The starting design is a 120-residue nanobody directed at a Streptomyces type II toxin-antitoxin system HicB family antitoxin. Its CDR2 runs along the edge of a target strand and reaches across to the neighbouring helical surface. All structures are computed, as is every judgement of whether a change strengthens, weakens or preserves binding.

Target sequence: MNTNTDWAFRVFEPHGSEGWRPYGDPDRWVGSITAADTEEGARHAIGRIVADLMTEWERTGLHHAMHVRVFLWHDEEGDTTDADFVVEVRPRSDFDTA

Starting nanobody sequence: QVQLQESGGGLVQPGGSLRLSCAASGSDFSGFDLGWYRQDPGKGRELVALIDPYFITLYAGSVKGRFTISRDNAKNTVYLEMSSLKPEDTAVYYCNAERRRPGSEPQDFWGQGTQVTVSS

Predicted complex (target, then binder):
Amino acid sequence: MNTNTDWAFRVFEPHGSEGWRPYGDPDRWVGSITAADTEEGARHAIGRIVADLMTEWERTGLHHAMHVRVFLWHDEEGDTTDADFVVEVRPRSDFDTA
Amino acid sequence: QVQLQESGGGLVQPGGSLRLSCAASGSDFSGFDLGWYRQDPGKGRELVALIDPYFITLYAGSVKGRFTISRDNAKNTVYLEMSSLKPEDTAVYYCNAERRRPGSEPQDFWGQGTQVTVSS
Repeated sequence: MNTNTDWAFRVFEPHGSEGWRPYGDPDRWVGSITAADTEEGARHAIGRIVADLMTEWERTGLHHAMHVRVFLWHDEEGDTTDADFVVEVRPRSDFDTA
Repeated sequence: QVQLQESGGGLVQPGGSLRLSCAASGSDFSGFDLGWYRQDPGKGRELVALIDPYFITLYAGSVKGRFTISRDNAKNTVYLEMSSLKPEDTAVYYCNAERRRPGSEPQDFWGQGTQVTVSS
């Protein structure tokens, strides 16, 4: 029997010189995904969130310009300093592709 | 045959910095997920950071803001820039390359590991 958990998440975008704010509609890019209570389960949840972001950006032509962080918490959302995982999607640059 | 070779480990004081490198040979890794895992004595191997072919990065929360993963596909190399190092970062660090294929088992390749020791 697999043990599952809710992987809570919230997506943030840059705000100001060093700050971050909730990305887009604050009620849309937040929630939870039920998956195995393991690292592999967390990666699965992240994959679904990122796929949804990429789909939205592809339809709007913005994916190469978007910069977001996805914070993931075991069970329920907490402070960003307590996140179990952080995913960063950032614009590609000549330095990154060299 | 695929080979991964880590370098850049060593002994460093708390608050210090290290840069780990993993040079790959035997295949082009531009289509692989590349990553760093670490293993403490008495614990299982845990994920530290991943970077996919689209340069999307994933970090364990414990290293957020302190570690940066990057890749240089022209050099077939993945890096881990480690800063603000803490004693709890002491571990053997392993390079990993994973390729997903539709309908088949993923391919995993591992380096031999490099020791990072953070101690005063």

Numbering is sequential along each chain rather than by an antibody scheme. Binder Thr57, Tyr59 and Gly61 form backbone hydrogen bonds with target Glu88, Val86 and Asp84, respectively. Between them, binder Leu58 rests against target Ile46, Phe85 and Val87. From CDR3, binder Glu98 forms a salt bridge with the target's helical Arg43.

Round 1 introduces p.Leu50Met+p.Thr57Tyr in CDR2, where Leu50 touches target Arg43 and Thr57 bonds to the Glu88 backbone. According to the structural model, the pair increases binding, and it becomes the running best. Met50 still touches Arg43, while Tyr57 keeps the backbone pairing and adds packing and a hydrogen bond with target Arg90. Binder Leu58 trades target Val87 for Arg43. Reaching Arg90 plausibly helps, although neither replacement is tested alone.

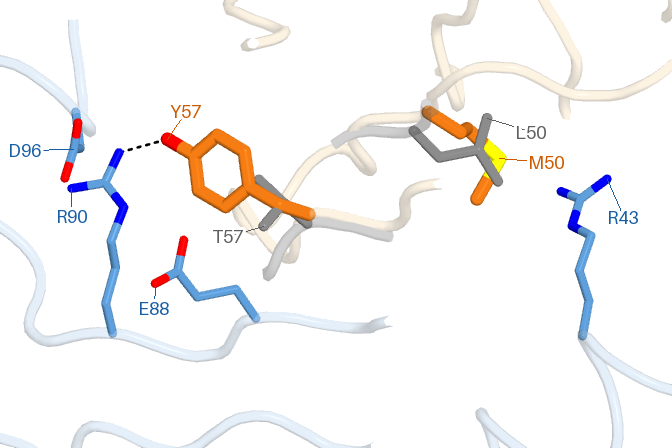
p.Leu50Met+p.Thr57Tyr near target Arg43, Glu88 and Arg90, with old side chains gray, new ones orange and target residues blue. The close-ups each come from a single predicted structure, whose polar contacts are dashed; the text counts only contacts that most of the models share.

Round 2 tests p.Tyr57Asn+p.Tyr59Arg, replacing the tyrosines that engage target Glu88 and Arg90, and Val86, respectively. The predicted change is a large decrease in binding. The variant cannot be placed reliably on the target. Asparagine may be too short to reach Arg90, but either replacement could be responsible.

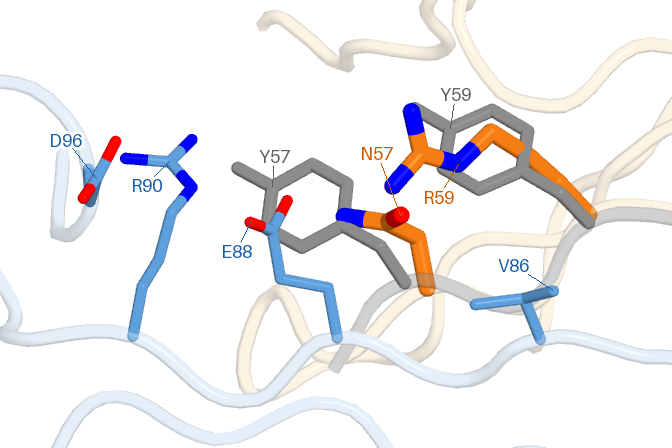
p.Tyr57Asn+p.Tyr59Arg overlaid on the earlier pose, near target Val86, Glu88 and Arg90.

Round 3 applies p.Tyr57Lys alone, again removing the ring that lies against target Arg90. If it is introduced, binding is predicted to weaken sharply. No dependable arrangement emerges, probably because lysine brings a positive charge up to the arginine.

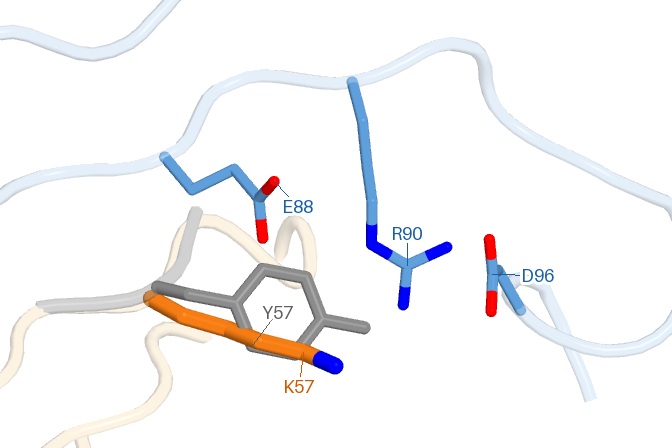
p.Tyr57Lys overlaid on the earlier pose, near target Glu88 and Arg90.

Round 4 makes p.Leu58Ile, at a residue touching target Arg43 and Phe85. With this variant, binding is expected to decrease relative to the running best. Ile58 contacts target Ile46 and Val87 instead, and binder Met50 loses Arg43. Branching close to the backbone may fit poorly between the target's helix and strand.

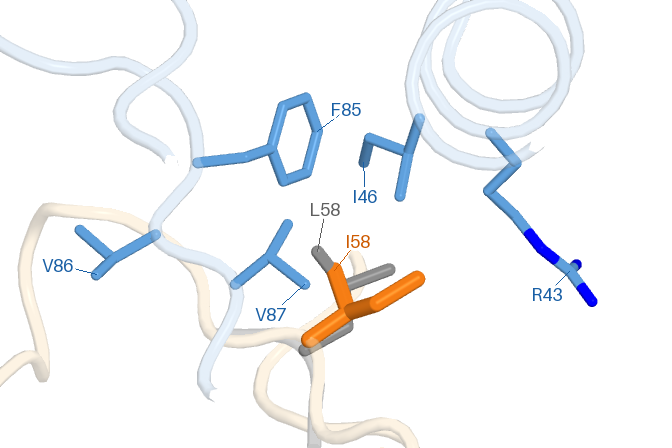
p.Leu58Ile among target Arg43, Ile46, Phe85 and Val87.

Round 5 examines p.Ile56Arg in CDR2, where isoleucine grazes target Val50, Met54 and the strand from Val87 to Val89. According to the structural model, it greatly decreases binding. The complex is left undefined, consistent with a long, charged side chain being unsuited to this largely nonpolar patch.

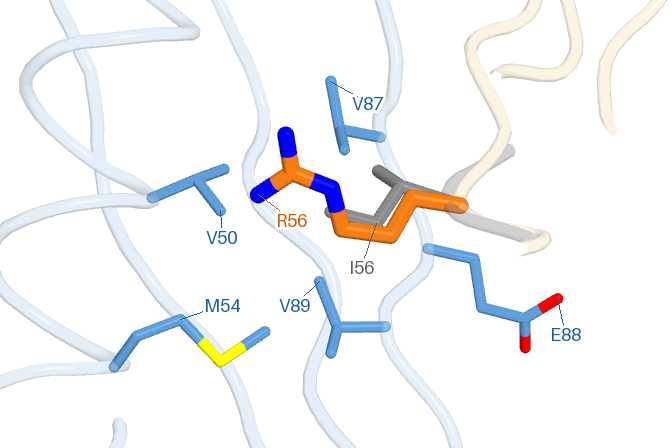
p.Ile56Arg overlaid on the earlier pose, near target Val50, Met54 and Val89.

Round 6 combines p.Phe55Ile+p.Ile56Val+p.Tyr57Arg+p.Tyr59Glu. In the running best, Phe55 leans on target Asp96, Ile56 skims the nonpolar patch, Tyr57 engages Glu88 and Arg90, and Tyr59 pairs with Val86. The computed effect is a large decrease in binding. No trustworthy placement is found. Arg57 may repel target Arg90, but the contributions cannot be separated.

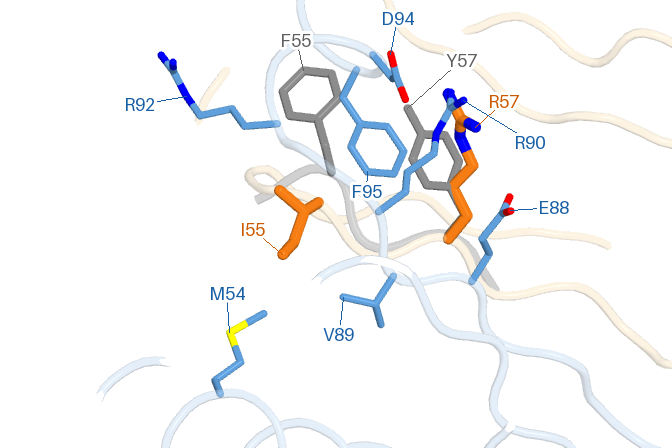
p.Phe55Ile and p.Tyr57Arg near target Glu88, Arg90 and Arg92.

Round 7 tries p.Tyr57Glu, exchanging the tyrosine that bonds to target Glu88 and Arg90. If it is introduced, binding is predicted to improve, and the variant becomes the running best. Glu57 retains the backbone bond, packs against Glu88 and forms a salt bridge with Arg90. Set beside the lysine result, this suggests that complementing the arginine's charge matters more than an aromatic ring.

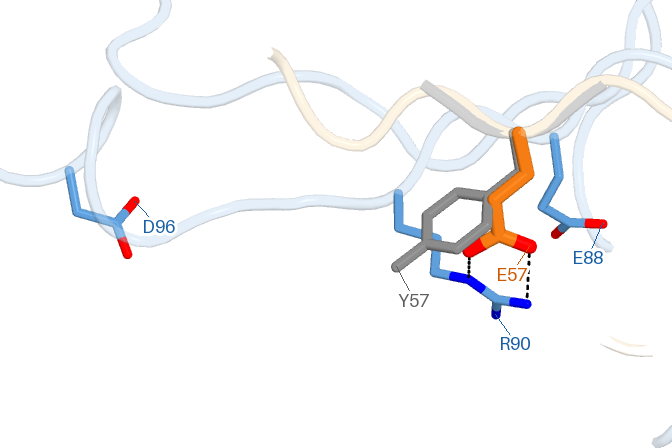
p.Tyr57Glu beside target Glu88 and Arg90.

Round 8 introduces p.Glu57Gln+p.Leu58Met. Glu57 holds target Glu88 and Arg90, while Leu58 touches Arg43, Ile46 and Phe85. Binding is expected to fall far below that of the running best. Gln57 keeps only its backbone bond, whereas Met58 preserves the leucine's contacts and adds target Val87. The lost salt bridge is therefore the likelier cause.

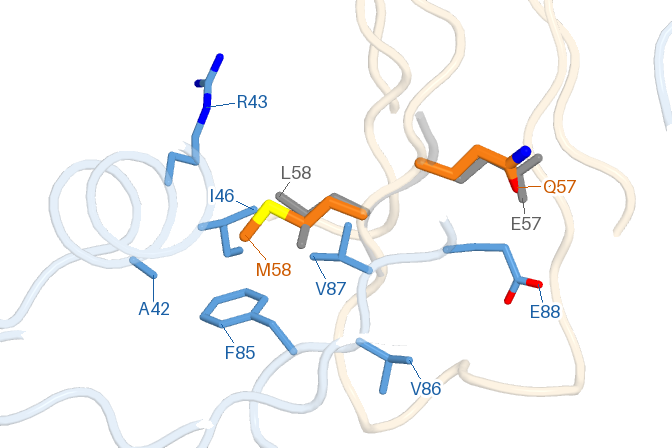
p.Glu57Gln+p.Leu58Met near target Arg43, Ile46, Phe85, Val87 and Glu88.

Round 9 tests p.Asp33Glu+p.Ile56Phe+p.Glu57Leu+p.Glu98Ile. Asp33 in CDR1 and Glu98 both form salt bridges with target Arg43, Glu57 forms one with Arg90, and Ile56 touches Val89. According to the structural model, the combination strongly decreases binding. Glu33 and Ile98 only brush Arg43, Leu57 lies against Arg90 without pairing its charge, and binder Met50 and Leu58 also lose packing. Phe56 gains target Val50 and Met54, apparently too little to offset the missing salt bridges.

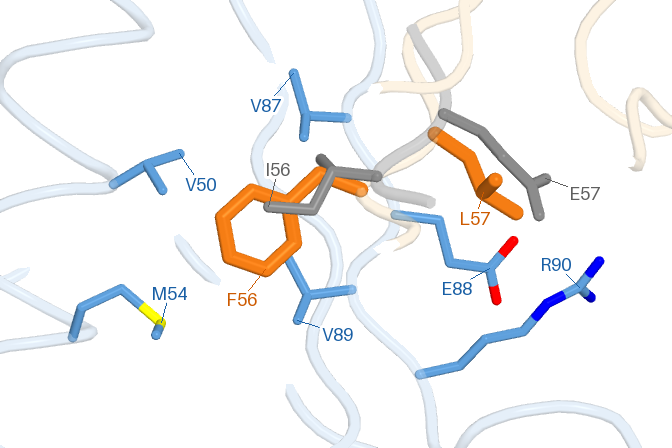
p.Ile56Phe and p.Glu57Leu near target Val50, Met54, Val89 and Arg90.

Round 10 makes p.Ile56Val+p.Arg100Thr. Ile56 touches target Val89, and Arg100 in CDR3 sits near the like-charged target Arg43. The predicted change in binding is essentially none, and the running best is retained. Val56 still reaches Val89, while Thr100 has no persistent partner. Valine seems tolerated, and removing the like charge brings no evident benefit in this pairing.

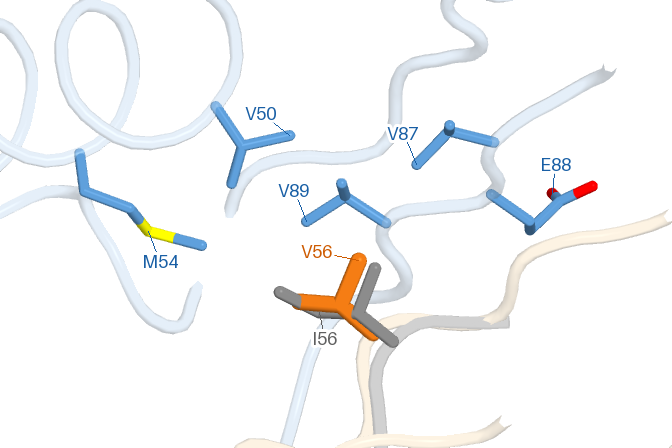
p.Ile56Val beside target Val50, Met54 and Val89.

Round 11 applies p.Phe55Trp+p.Glu98Leu. Phe55 rests on target Arg92, and Glu98 pairs with Arg43 while lying close to the like-charged target Glu40. If both are introduced, binding is predicted to weaken greatly. The model settles on no clear complex. Leucine cannot form the salt bridge, and the bulkier tryptophan may also interfere.

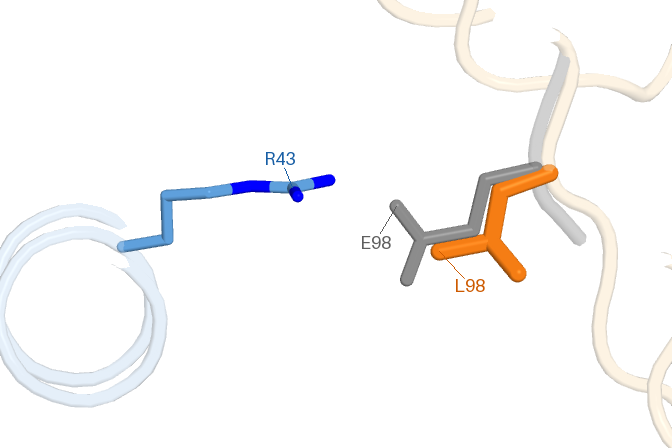
p.Glu98Leu overlaid on the earlier pose, near target Arg43.

Round 12 examines p.Phe55Lys+p.Tyr59Ile, at residues contacting target Arg92 and the Val86 backbone, respectively. Binding is expected to drop steeply relative to the running best. The variant's position on the target is uncertain. Lys55 might repel Arg92, while the tyrosine's backbone-only bond does not explain any effect of Ile59.

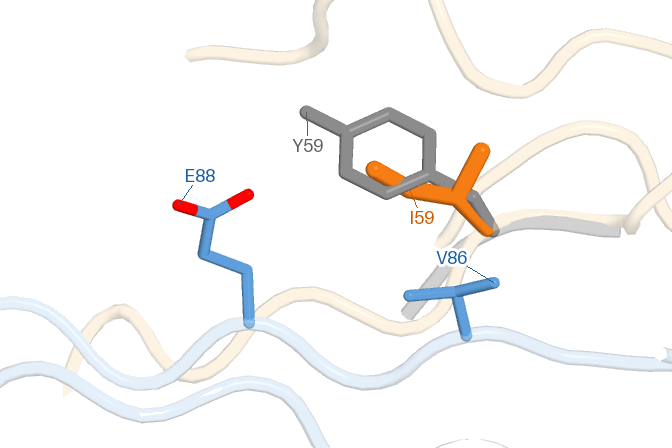
p.Tyr59Ile near target Val86 and Glu88.

Round 13 tries p.Phe55Thr+p.Glu98Ser, again changing the partners of target Arg92 and Arg43. According to the structural model, the pair markedly decreases binding. Thr55 still meets Arg92, but Ser98 scarcely reaches Arg43, and binder Glu57 no longer packs against target Glu88. The broken salt bridge is a plausible cause, though losing the ring may contribute.

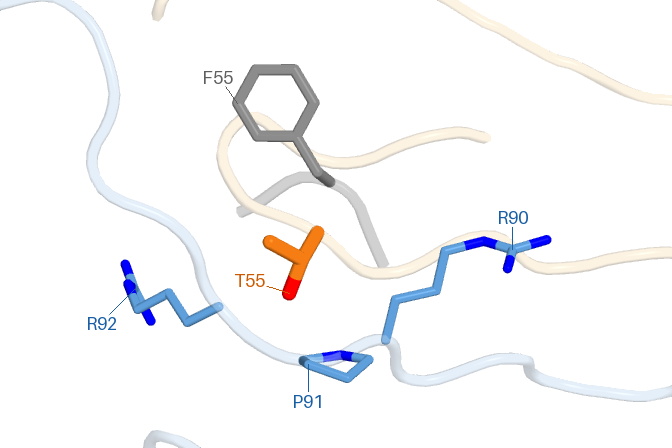
p.Phe55Thr near target Arg90, Pro91 and Arg92.

Round 14 combines p.Met50Leu+p.Leu58Met+p.Arg100Ile+p.Arg101Asp. Met50 touches target Arg43, and Leu58 touches Arg43, Ile46 and Phe85. In CDR3, Arg100 lies near Arg43 and Arg101 has no lasting contact. The computed effect is an increase in binding, making this the running best. Leu50 keeps Arg43, Met58 adds target Val87, and neither new CDR3 residue holds a steady contact. Fuller packing and less positive charge near Arg43 could both help, but no replacement is isolated. Met58 is evidently compatible with the site, which further implicates Gln57 in round 8.

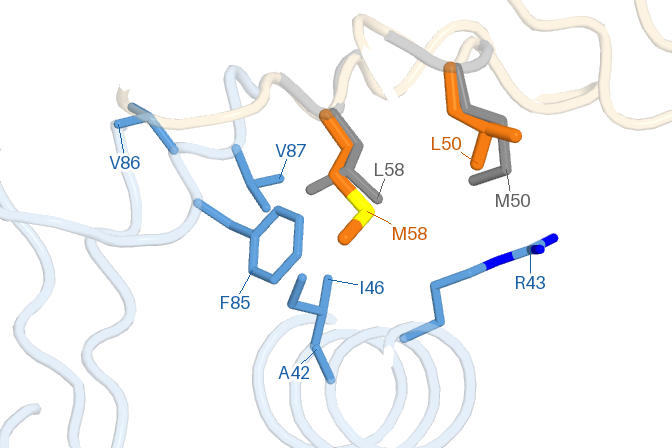
p.Met50Leu and p.Leu58Met among target Arg43, Ile46, Phe85 and Val87.

Round 15 introduces p.Asp33Gly+p.Leu50Thr+p.Glu57Asn+p.Tyr59Glu. Asp33 and Leu50 engage target Arg43, Glu57 engages Glu88 and Arg90, and Tyr59 pairs with Val86. If these replacements are made, binding is predicted to weaken severely. No credible binding mode remains, perhaps because acidic partners of both arginines are removed together.

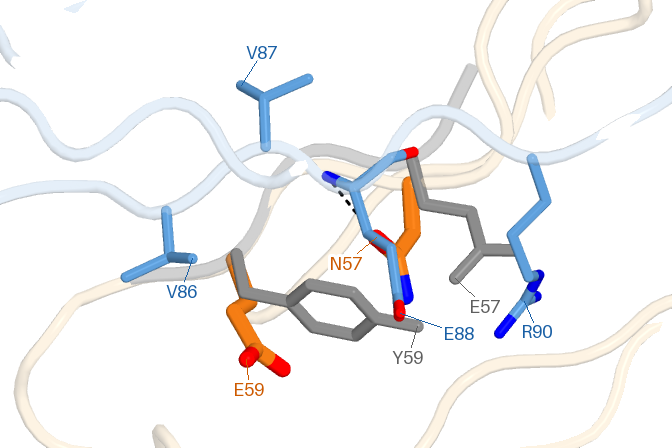
p.Glu57Asn and p.Tyr59Glu near target Val86, Glu88 and Arg90.

Round 16 tests p.Ile56Tyr, where isoleucine lightly contacts target Val50, Met54 and Val87 to Val89. Binding is expected to decrease greatly relative to the running best. The variant has no well-defined placement. As with arginine, a large side chain with a polar tip may be hard to accommodate here.

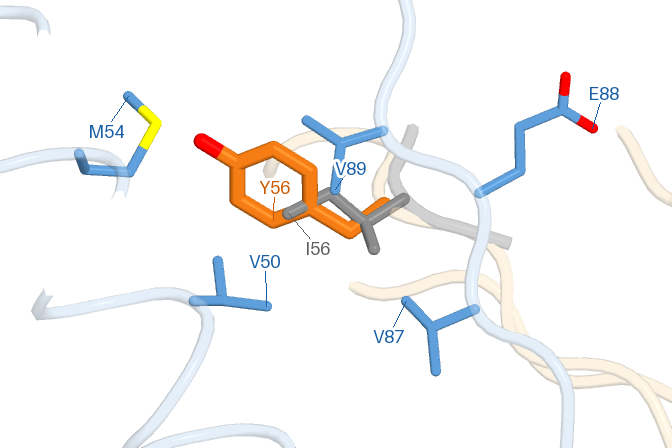
p.Ile56Tyr near target Val50, Met54 and Val89.

The best design overall is that of round 14, which carries p.Thr57Glu+p.Leu58Met+p.Arg100Ile+p.Arg101Asp relative to the start, with position 50 back to leucine. Its interface is confidently modelled, and it is predicted to bind far better than the starting nanobody.

Final nanobody sequence: QVQLQESGGGLVQPGGSLRLSCAASGSDFSGFDLGWYRQDPGKGRELVALIDPYFIEMYAGSVKGRFTISRDNAKNTVYLEMSSLKPEDTAVYYCNAERIDPGSEPQDFWGQGTQVTVSS

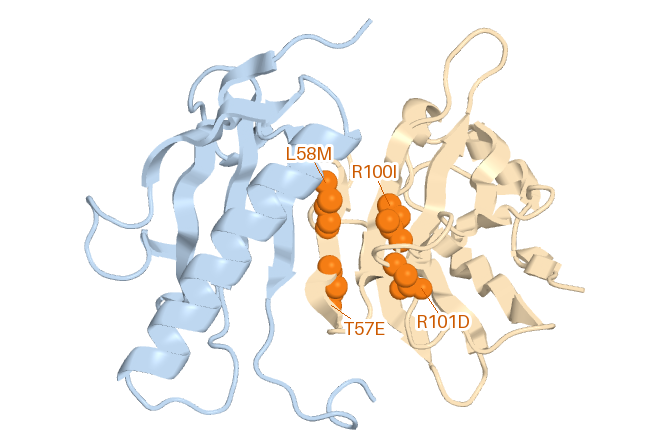
The whole final complex, with the target pale blue, the binder pale orange and side chains that differ from the start as orange spheres.

For this target, the predictions favor a binder that pairs its backbone with the strand at Asp84, Val86 and Glu88 and offers acidic partners to two arginines. The best-supported choice is glutamate at binder position 57, facing target Arg90. Binder Asp33 and Glu98 serve target Arg43, although they are changed only in combinations. Position 58 suits methionine or leucine against target Arg43, Ile46 and Phe85, position 56 a compact aliphatic residue beside Val89, and position 50 leucine or methionine against Arg43. Binder Phe55 and Tyr59 are best retained, since every combination altering them fares poorly. The predictions disfavor positive charge at 57, isoleucine at 58, large polar side chains at 56, and giving up the salt bridges to either arginine.